The target is a DUF6894 domain-containing protein from an unclassified Rhizobium.

Target sequence: MPIYFLHIRHSDSVDEDLEGASFDTLDEATSNAAGALRELVAQNLRAARQIDIYGIEITDPTGAVVASVSVEDAVLRELYQKDR

Starting minibinder sequence: SPNILAKLFKKFRKRIKKMSSEEKKEVAERGWDFFGDALDDGAELAEEILEELEEELEEDEEDREEILRLIRETKEMIDALQEVKELLEELLAQ

The predicted pose of the binder on its target:
Amino acid sequence: MPIYFLHIRHSDSVDEDLEGASFDTLDEATSNAAGALRELVAQNLRAARQIDIYGIEITDPTGAVVASVSVEDAVLRELYQKDR
Amino acid sequence: SPNILAKLFKKFRKRIKKMSSEEKKEVAERGWDFFGDALDDGAELAEEILEELEEELEEDEEDREEILRLIRETKEMIDALQEVKELLEELLAQ
């Protein structure tokens, strides 16, 4: 199973994913990233913190960027898409 | 730093202008289902923080400038959380 790294972008920094995770497809990795972003937004709202999370960059083991998910797209995907 | 939450729902509002009233209601219901508890908890916590800061301002002259900055930031957070809640409520009324 392919390994992907999900790096979290902030306004001035990146939280690098050093462990990575296995997903069957890039689409699954992307869906997982969108879910993580939505949870991070909710956590910041609950804590009364400014949201300083802009998205996730997905890289392969060579460090190549293979996809990215913005926080806006992650939230809109949940609100706009019908239940699965 | 900018109010990302307000900007996100501003972009969201632009997208939904073309939706039917039923679609707007469904989207707003999902927004409340996912974020509603967090918005309520966050607003309640921010109000508590504001009360503590206002008390501290009266008691601590040495850090007055920093406390005033924190009060301003907390009020801005309260306003932002309320704007999001009002947007979702407006969409439900469609």

All structures and binding effects described here were inferred by computation, and none was measured.

## Step 1: R30->K

The change R30->K, in the binder's second helix, made predicted binding weaker than that of the starting design. Both arginine and lysine lay against the target's L79, and both carry a positive charge, so the contacts offered no clear explanation. Arginine's longer reach and broad, flat tip may have suited the site better. R30 was kept.

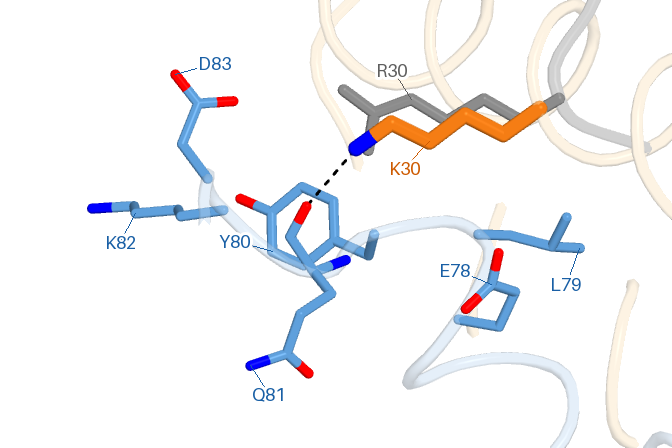
R30->K near the target's L79, Y80 and Q81, with the old side chain in gray, the new one in orange and target residues in blue. Only one of the repeated predictions is pictured each time, with dashes for its possible hydrogen bonds; the text goes by what most predictions agree on, which may be fewer bonds.

## Step 2: I4->V

With I4->V in the first helix, predicted binding was about the same. Valine is one carbon smaller than isoleucine, yet it still reached the target's I51 and Y54, suggesting that either branched, nonpolar side chain could cover this patch. Elsewhere, the binder's R15 gained contact with the target's Y80. The change was not carried forward.

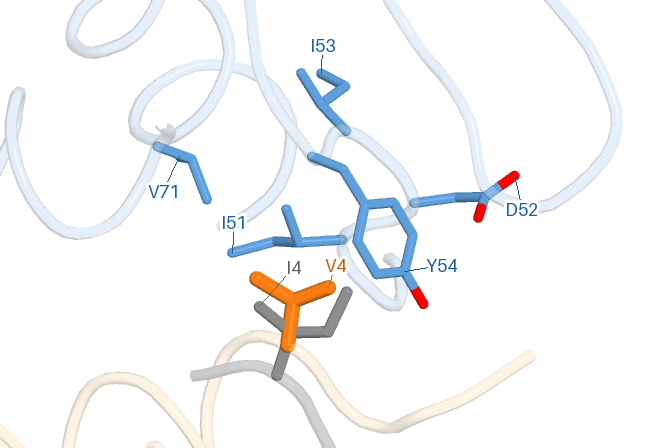
I4->V beside the target's I51 and Y54.

## Step 3: L5->R and F12->M

A variant combining L5->R and F12->M, both in the first helix, was expected to be a much weaker binder. L5 had rested against the target's L45 and I51, and F12 against its L76 and L79. The variant could not be placed reliably on the target, so its new contacts were unknown.

Arginine brought a charge to a greasy site, while methionine replaced a rigid ring with a flexible chain. Either could have done harm, and their effects could not be separated. Both changes were dropped.

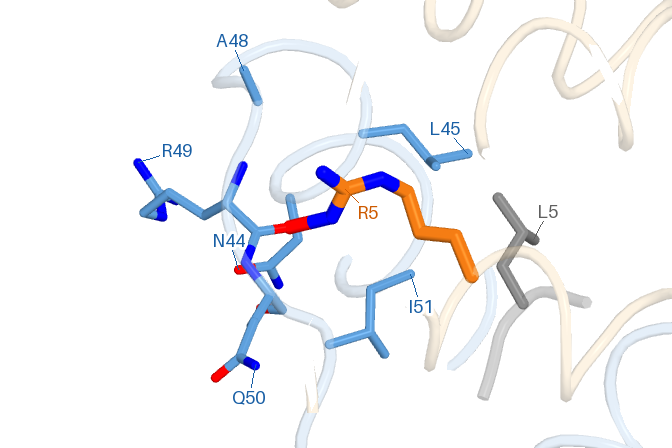
The L5->R change, with the target's L45, I51 and nearby residues.

## Step 4: D41->S

Predicted binding weakened when D41->S was made in the second helix. The aspartate had formed a salt bridge, a close pairing of opposite charges, with the target's R46. Serine, short and uncharged, only grazed that arginine, and probably offered too little to replace the pairing. D41 stayed.

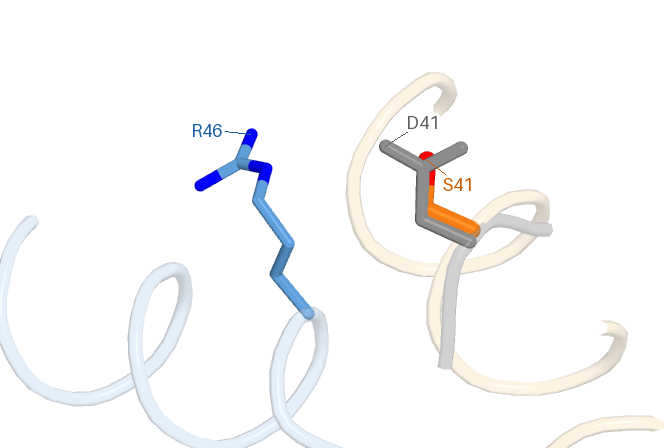
D41->S next to the target's R46.

## Step 5: M77->I

In the third helix, M77->I produced a design expected to be a weaker binder. Methionine lay along the target's loop residues A48, R49 and Q50, and isoleucine touched the same stretch, leaving no lost partner to account for the result. A flexible, unbranched chain may follow this loop more comfortably than one that branches near the backbone. Methionine was retained.

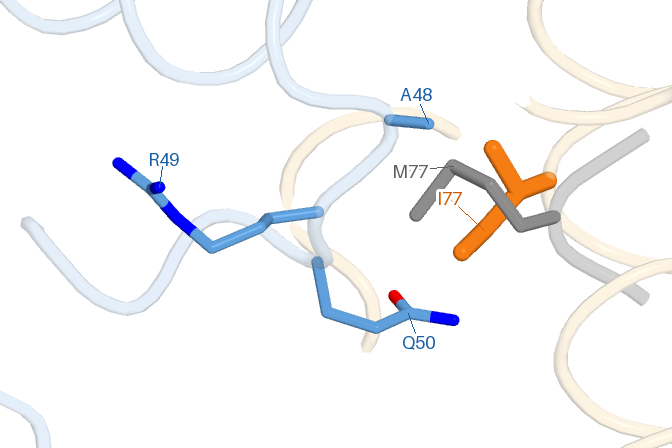
M77->I by the target's A48, R49 and Q50.

## Step 6: F9->L and D41->Q

Together, F9->L and D41->Q left predicted binding essentially unchanged. Position 9, in the first helix, had no consistent contact with the target as either residue. At position 41, glutamine gave up the salt bridge but lay against the target's R46, and the binder's R15 again picked up the target's Y80.

Compared with serine, glutamine's extra length may have compensated for the missing charge, although the accompanying change at position 9 left this uncertain. Neither change was adopted.

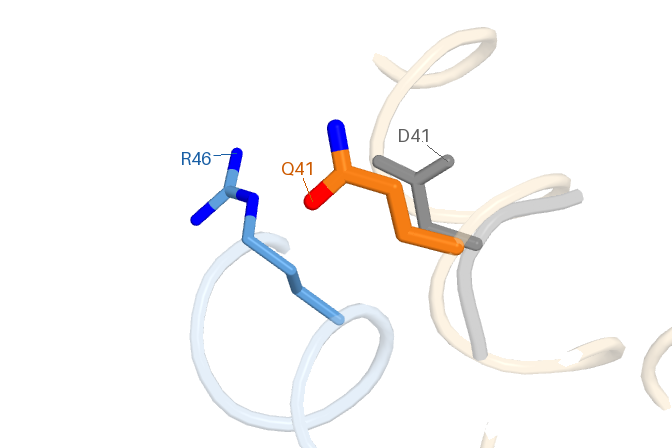
D41->Q alongside the target's R46.

## Step 7: L39->W and G42->V

The pair L39->W and G42->V, in the second helix, gave far weaker predicted binding. L39 had brushed the target's L45, and G42 had sat just within reach of its L45, R46 and A48. No dependable bound structure emerged for the variant.

Both changes added bulk close to the target, so crowding was a plausible cause. Light contact does not guarantee spare room, especially at a glycine, which has no side chain. The blame could not be assigned to either change alone, and both were discarded.

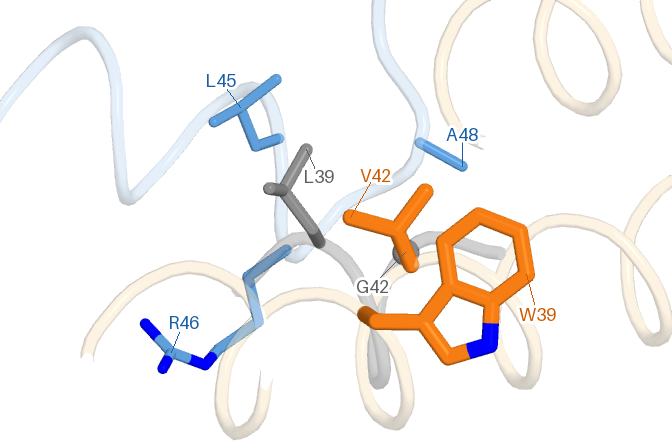
L39->W and G42->V near the target's L45, R46 and A48, with the variant superimposed on the earlier design's pose.

## Step 8: D41->E

D41->E made no real difference to predicted binding. Glutamate preserved the salt bridge with the target's R46, and its longer chain also rested against that residue. Meanwhile, the binder's K11 lost its salt bridge with the target's E72. Position 41 appeared to accept either acidic residue, and the starting sequence remained the best design so far.

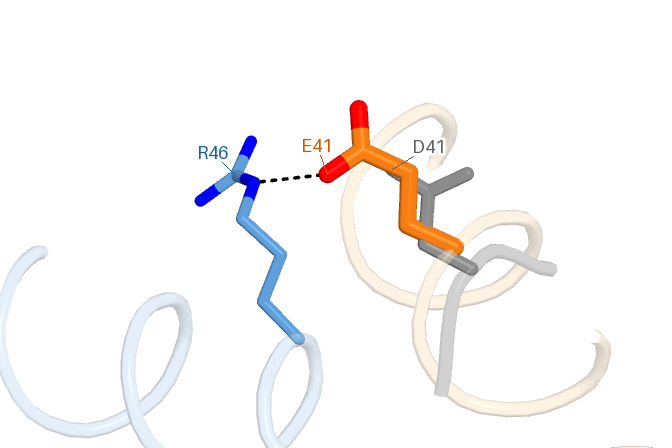
D41->E with the target's R46.

## Step 9: L8->F and F9->Y

With L8->F and F9->Y in the first helix, the design was expected to be a weaker binder. L8 had leaned on the target's E72, and phenylalanine reached V75 as well. Position 9 still made no lasting target contact, while the binder's K11 lost its salt bridge with the target's E72.

That bridge had also disappeared in step 8 with no net cost, so its loss was an incomplete explanation. The new ring may have fitted poorly, or tyrosine's hydroxyl may have disturbed the binder itself. Neither change was kept.

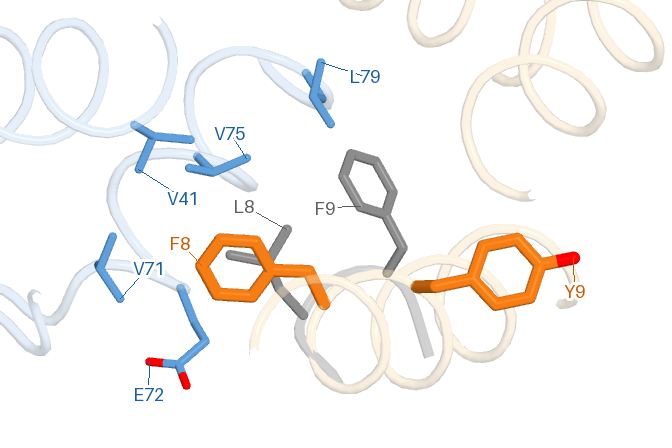
L8->F and F9->Y, with target residues including E72 and V75.

## Step 10: F34->M

After F34->M in the second helix, predicted binding was much stronger. Phenylalanine had touched the target's R38 and E78. Methionine kept both and added L79. The binder's R30 also gained a hydrogen bond to the backbone of the target's L79, and its R15 met the target's Y80, although its F12 lost contact with the target's L76.

Methionine is nonpolar like phenylalanine, but slimmer and able to bend. It probably let this part of the binder settle more closely against the target's helix. As the only change, it could be credited with the gain, and this variant became the best design so far.

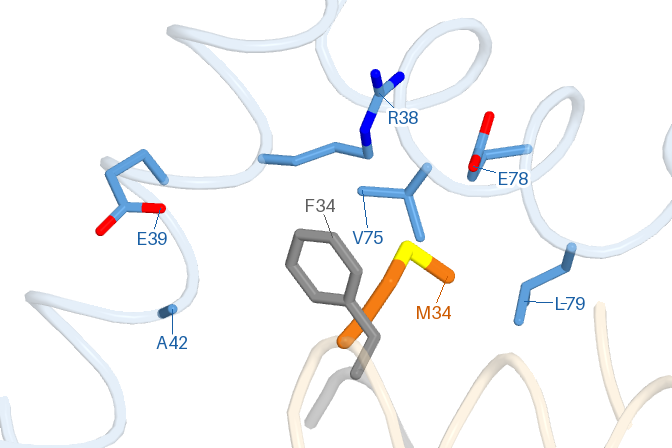
F34->M among the target's R38, E78 and L79.

## Step 11: K11->I and R15->F

Adding K11->I and R15->F to the first helix made predicted binding much weaker than for the best design so far. In that design, K11 touched the target's L76 and R15 its Y80. Isoleucine now met E72 and L76, and phenylalanine spread across L76, L79 and Y80. Farther along, the binder's I4 lost the target's I53, and its L8 lost the target's E72.

The new nonpolar contacts may have come at the price of shifting the helix, and removing positive charge near the acidic E72 may also have mattered. Both changes were set aside, with their separate effects unknown.

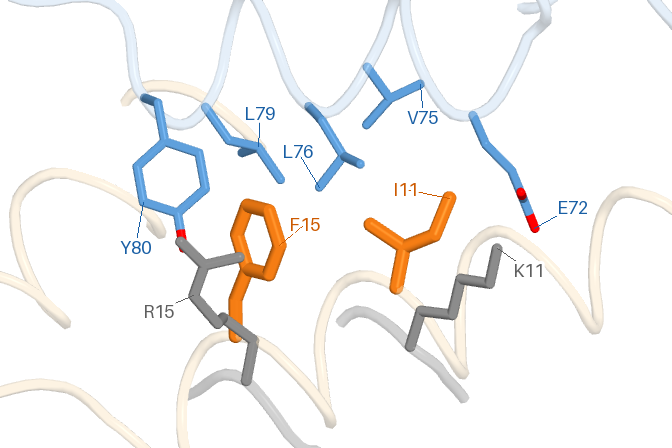
K11->I and R15->F facing the target's E72, L76, L79 and Y80.

## Step 12: L8->V and D41->E

The design carrying L8->V and D41->E was expected to be a weaker binder. Valine kept leucine's contacts with the target's E72 and L76 and added V75, while glutamate held the target's R46 as aspartate had. The binder's I4 lost contact with the target's I53.

Because D41->E alone had been neutral on the starting design, L8->V was the likelier cause, though it was not tested alone. Valine is shorter than leucine and less favorable in a helix. Both changes were dropped.

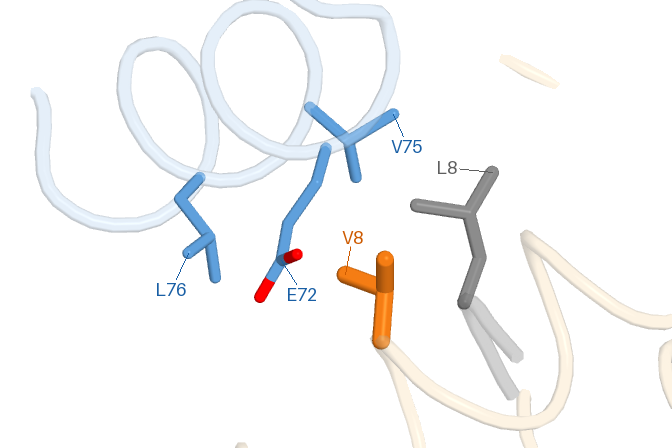
L8->V against the target's E72, V75 and L76.

## Step 13: E26->Q and L39->H

Predicted binding was far weaker with E26->Q and L39->H in the second helix. E26 had formed a salt bridge with the target's R84, whereas neutral glutamine found no stable partner. L39 was by now nestled against the target's L45, which the more polar histidine hardly reached. The binder's F12 regained the target's L76, but its I4 lost the target's I53 and Y54.

Losing the charge pair, loosening the nonpolar contact, or both could have explained the result. E26 and L39 were retained.

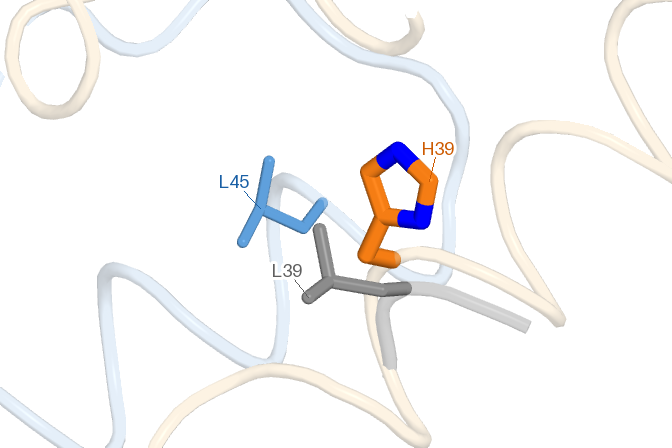
L39->H near the target's L45.

## Step 14: N3->D and K7->M

The combination of N3->D and K7->M was expected to be a stronger binder than the best design so far. Position 3, in the binder's opening loop, only skimmed the target's Q50 before and after. In the first helix, K7 had formed a salt bridge with the target's E72, and methionine lay against that residue instead. The binder's I4 lost the target's I53.

The contacts did not readily explain the gain. Methionine may have covered the nonpolar stem of E72, and an aspartate near the start of a helix can stabilize it. Neither change was isolated, and both joined F34->M in the new best design so far.

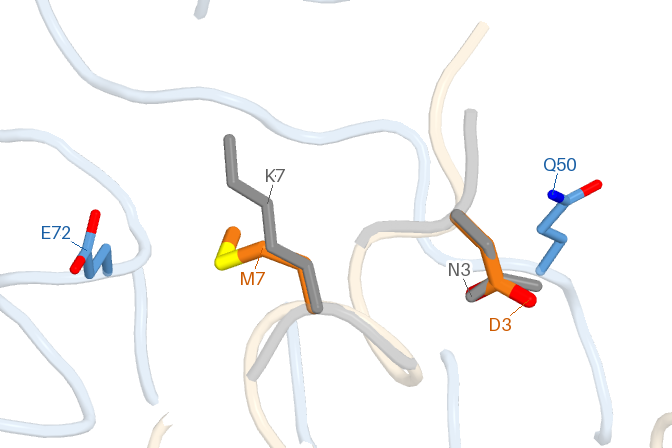
N3->D and K7->M with the target's Q50 and E72.

## Step 15: L45->E

Changing the binder's second helix with L45->E left predicted binding about level. Glutamate touched the target's A47 and A48, just as leucine had. This site may be open enough for the charged tip to remain in water while the stem makes contact. The change was not carried forward.

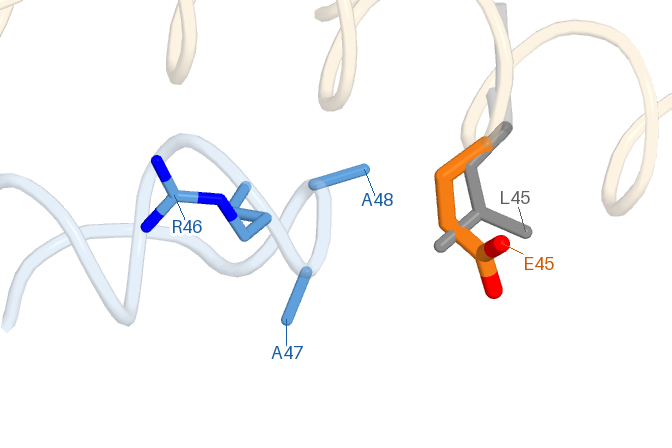
The binder's L45->E beside the target's A47 and A48.

## Step 16: R15->Q and E51->A

With R15->Q and E51->A, predicted binding was much the same. In the first helix, glutamine maintained arginine's contact with the target's Y80, suggesting that a long polar side chain could serve without a charge. The binder's position 51, in the second helix, had no persistent target contact in either form. Neither change was adopted.

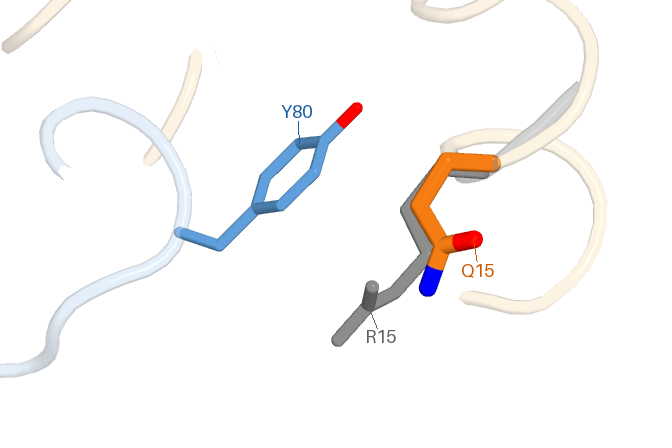
R15->Q next to the target's Y80.

## The final design

The best design overall came from step 14 and carried N3->D, K7->M and F34->M. It was expected to be a much stronger binder than the starting design, and its interface was modelled with confidence.

Final sequence: SPDILAMLFKKFRKRIKKMSSEEKKEVAERGWDMFGDALDDGAELAEEILEELEEELEEDEEDREEILRLIRETKEMIDALQEVKELLEELLAQ

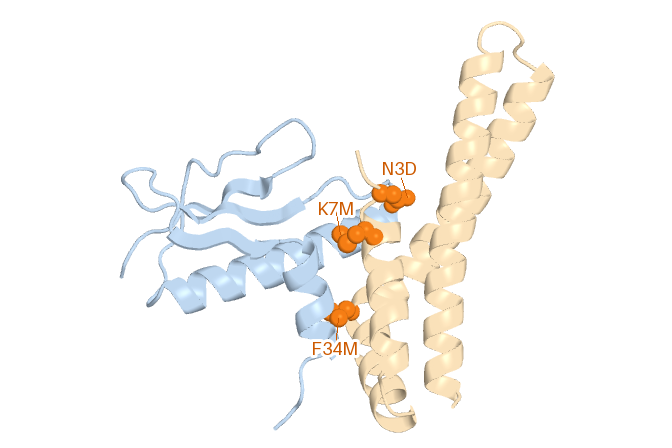
The final complex, with the target in pale blue, the binder in pale orange and the side chains changed from the start as orange spheres.

## What the predictions favor

The predictions favored a largely nonpolar interface. The binder's I4, L5, L8, F12, F35 and L39 covered the target's V41, A42, L45, I51, Y54, V75, L76 and L79, although F35 was never varied. The clearest preference was for flexible methionine over phenylalanine at binder position 34, against the target's E78 and L79. Methionine also beat isoleucine at position 77, and M7 with D3 was favored as a pair.

Among the binder's polar residues, arginine was preferred to lysine at position 30, where it hydrogen-bonded to the backbone of the target's L79 and Q81. Position 41 suited a side chain able to engage the target's R46: aspartate, glutamate or probably glutamine, but not serine. Binder positions 4, 15 and 45 tolerated the valine, glutamine and glutamate tried there, respectively.

The warnings from paired changes were less specific. They argued against putting charge or polarity at binder positions 5 and 39, adding bulk at 39 and 42, replacing L8 or F12, neutralizing E26, or making both 11 and 15 nonpolar. Touching more target residues did not by itself bring stronger predicted binding, and side chains that fitted the available space seemed to matter more.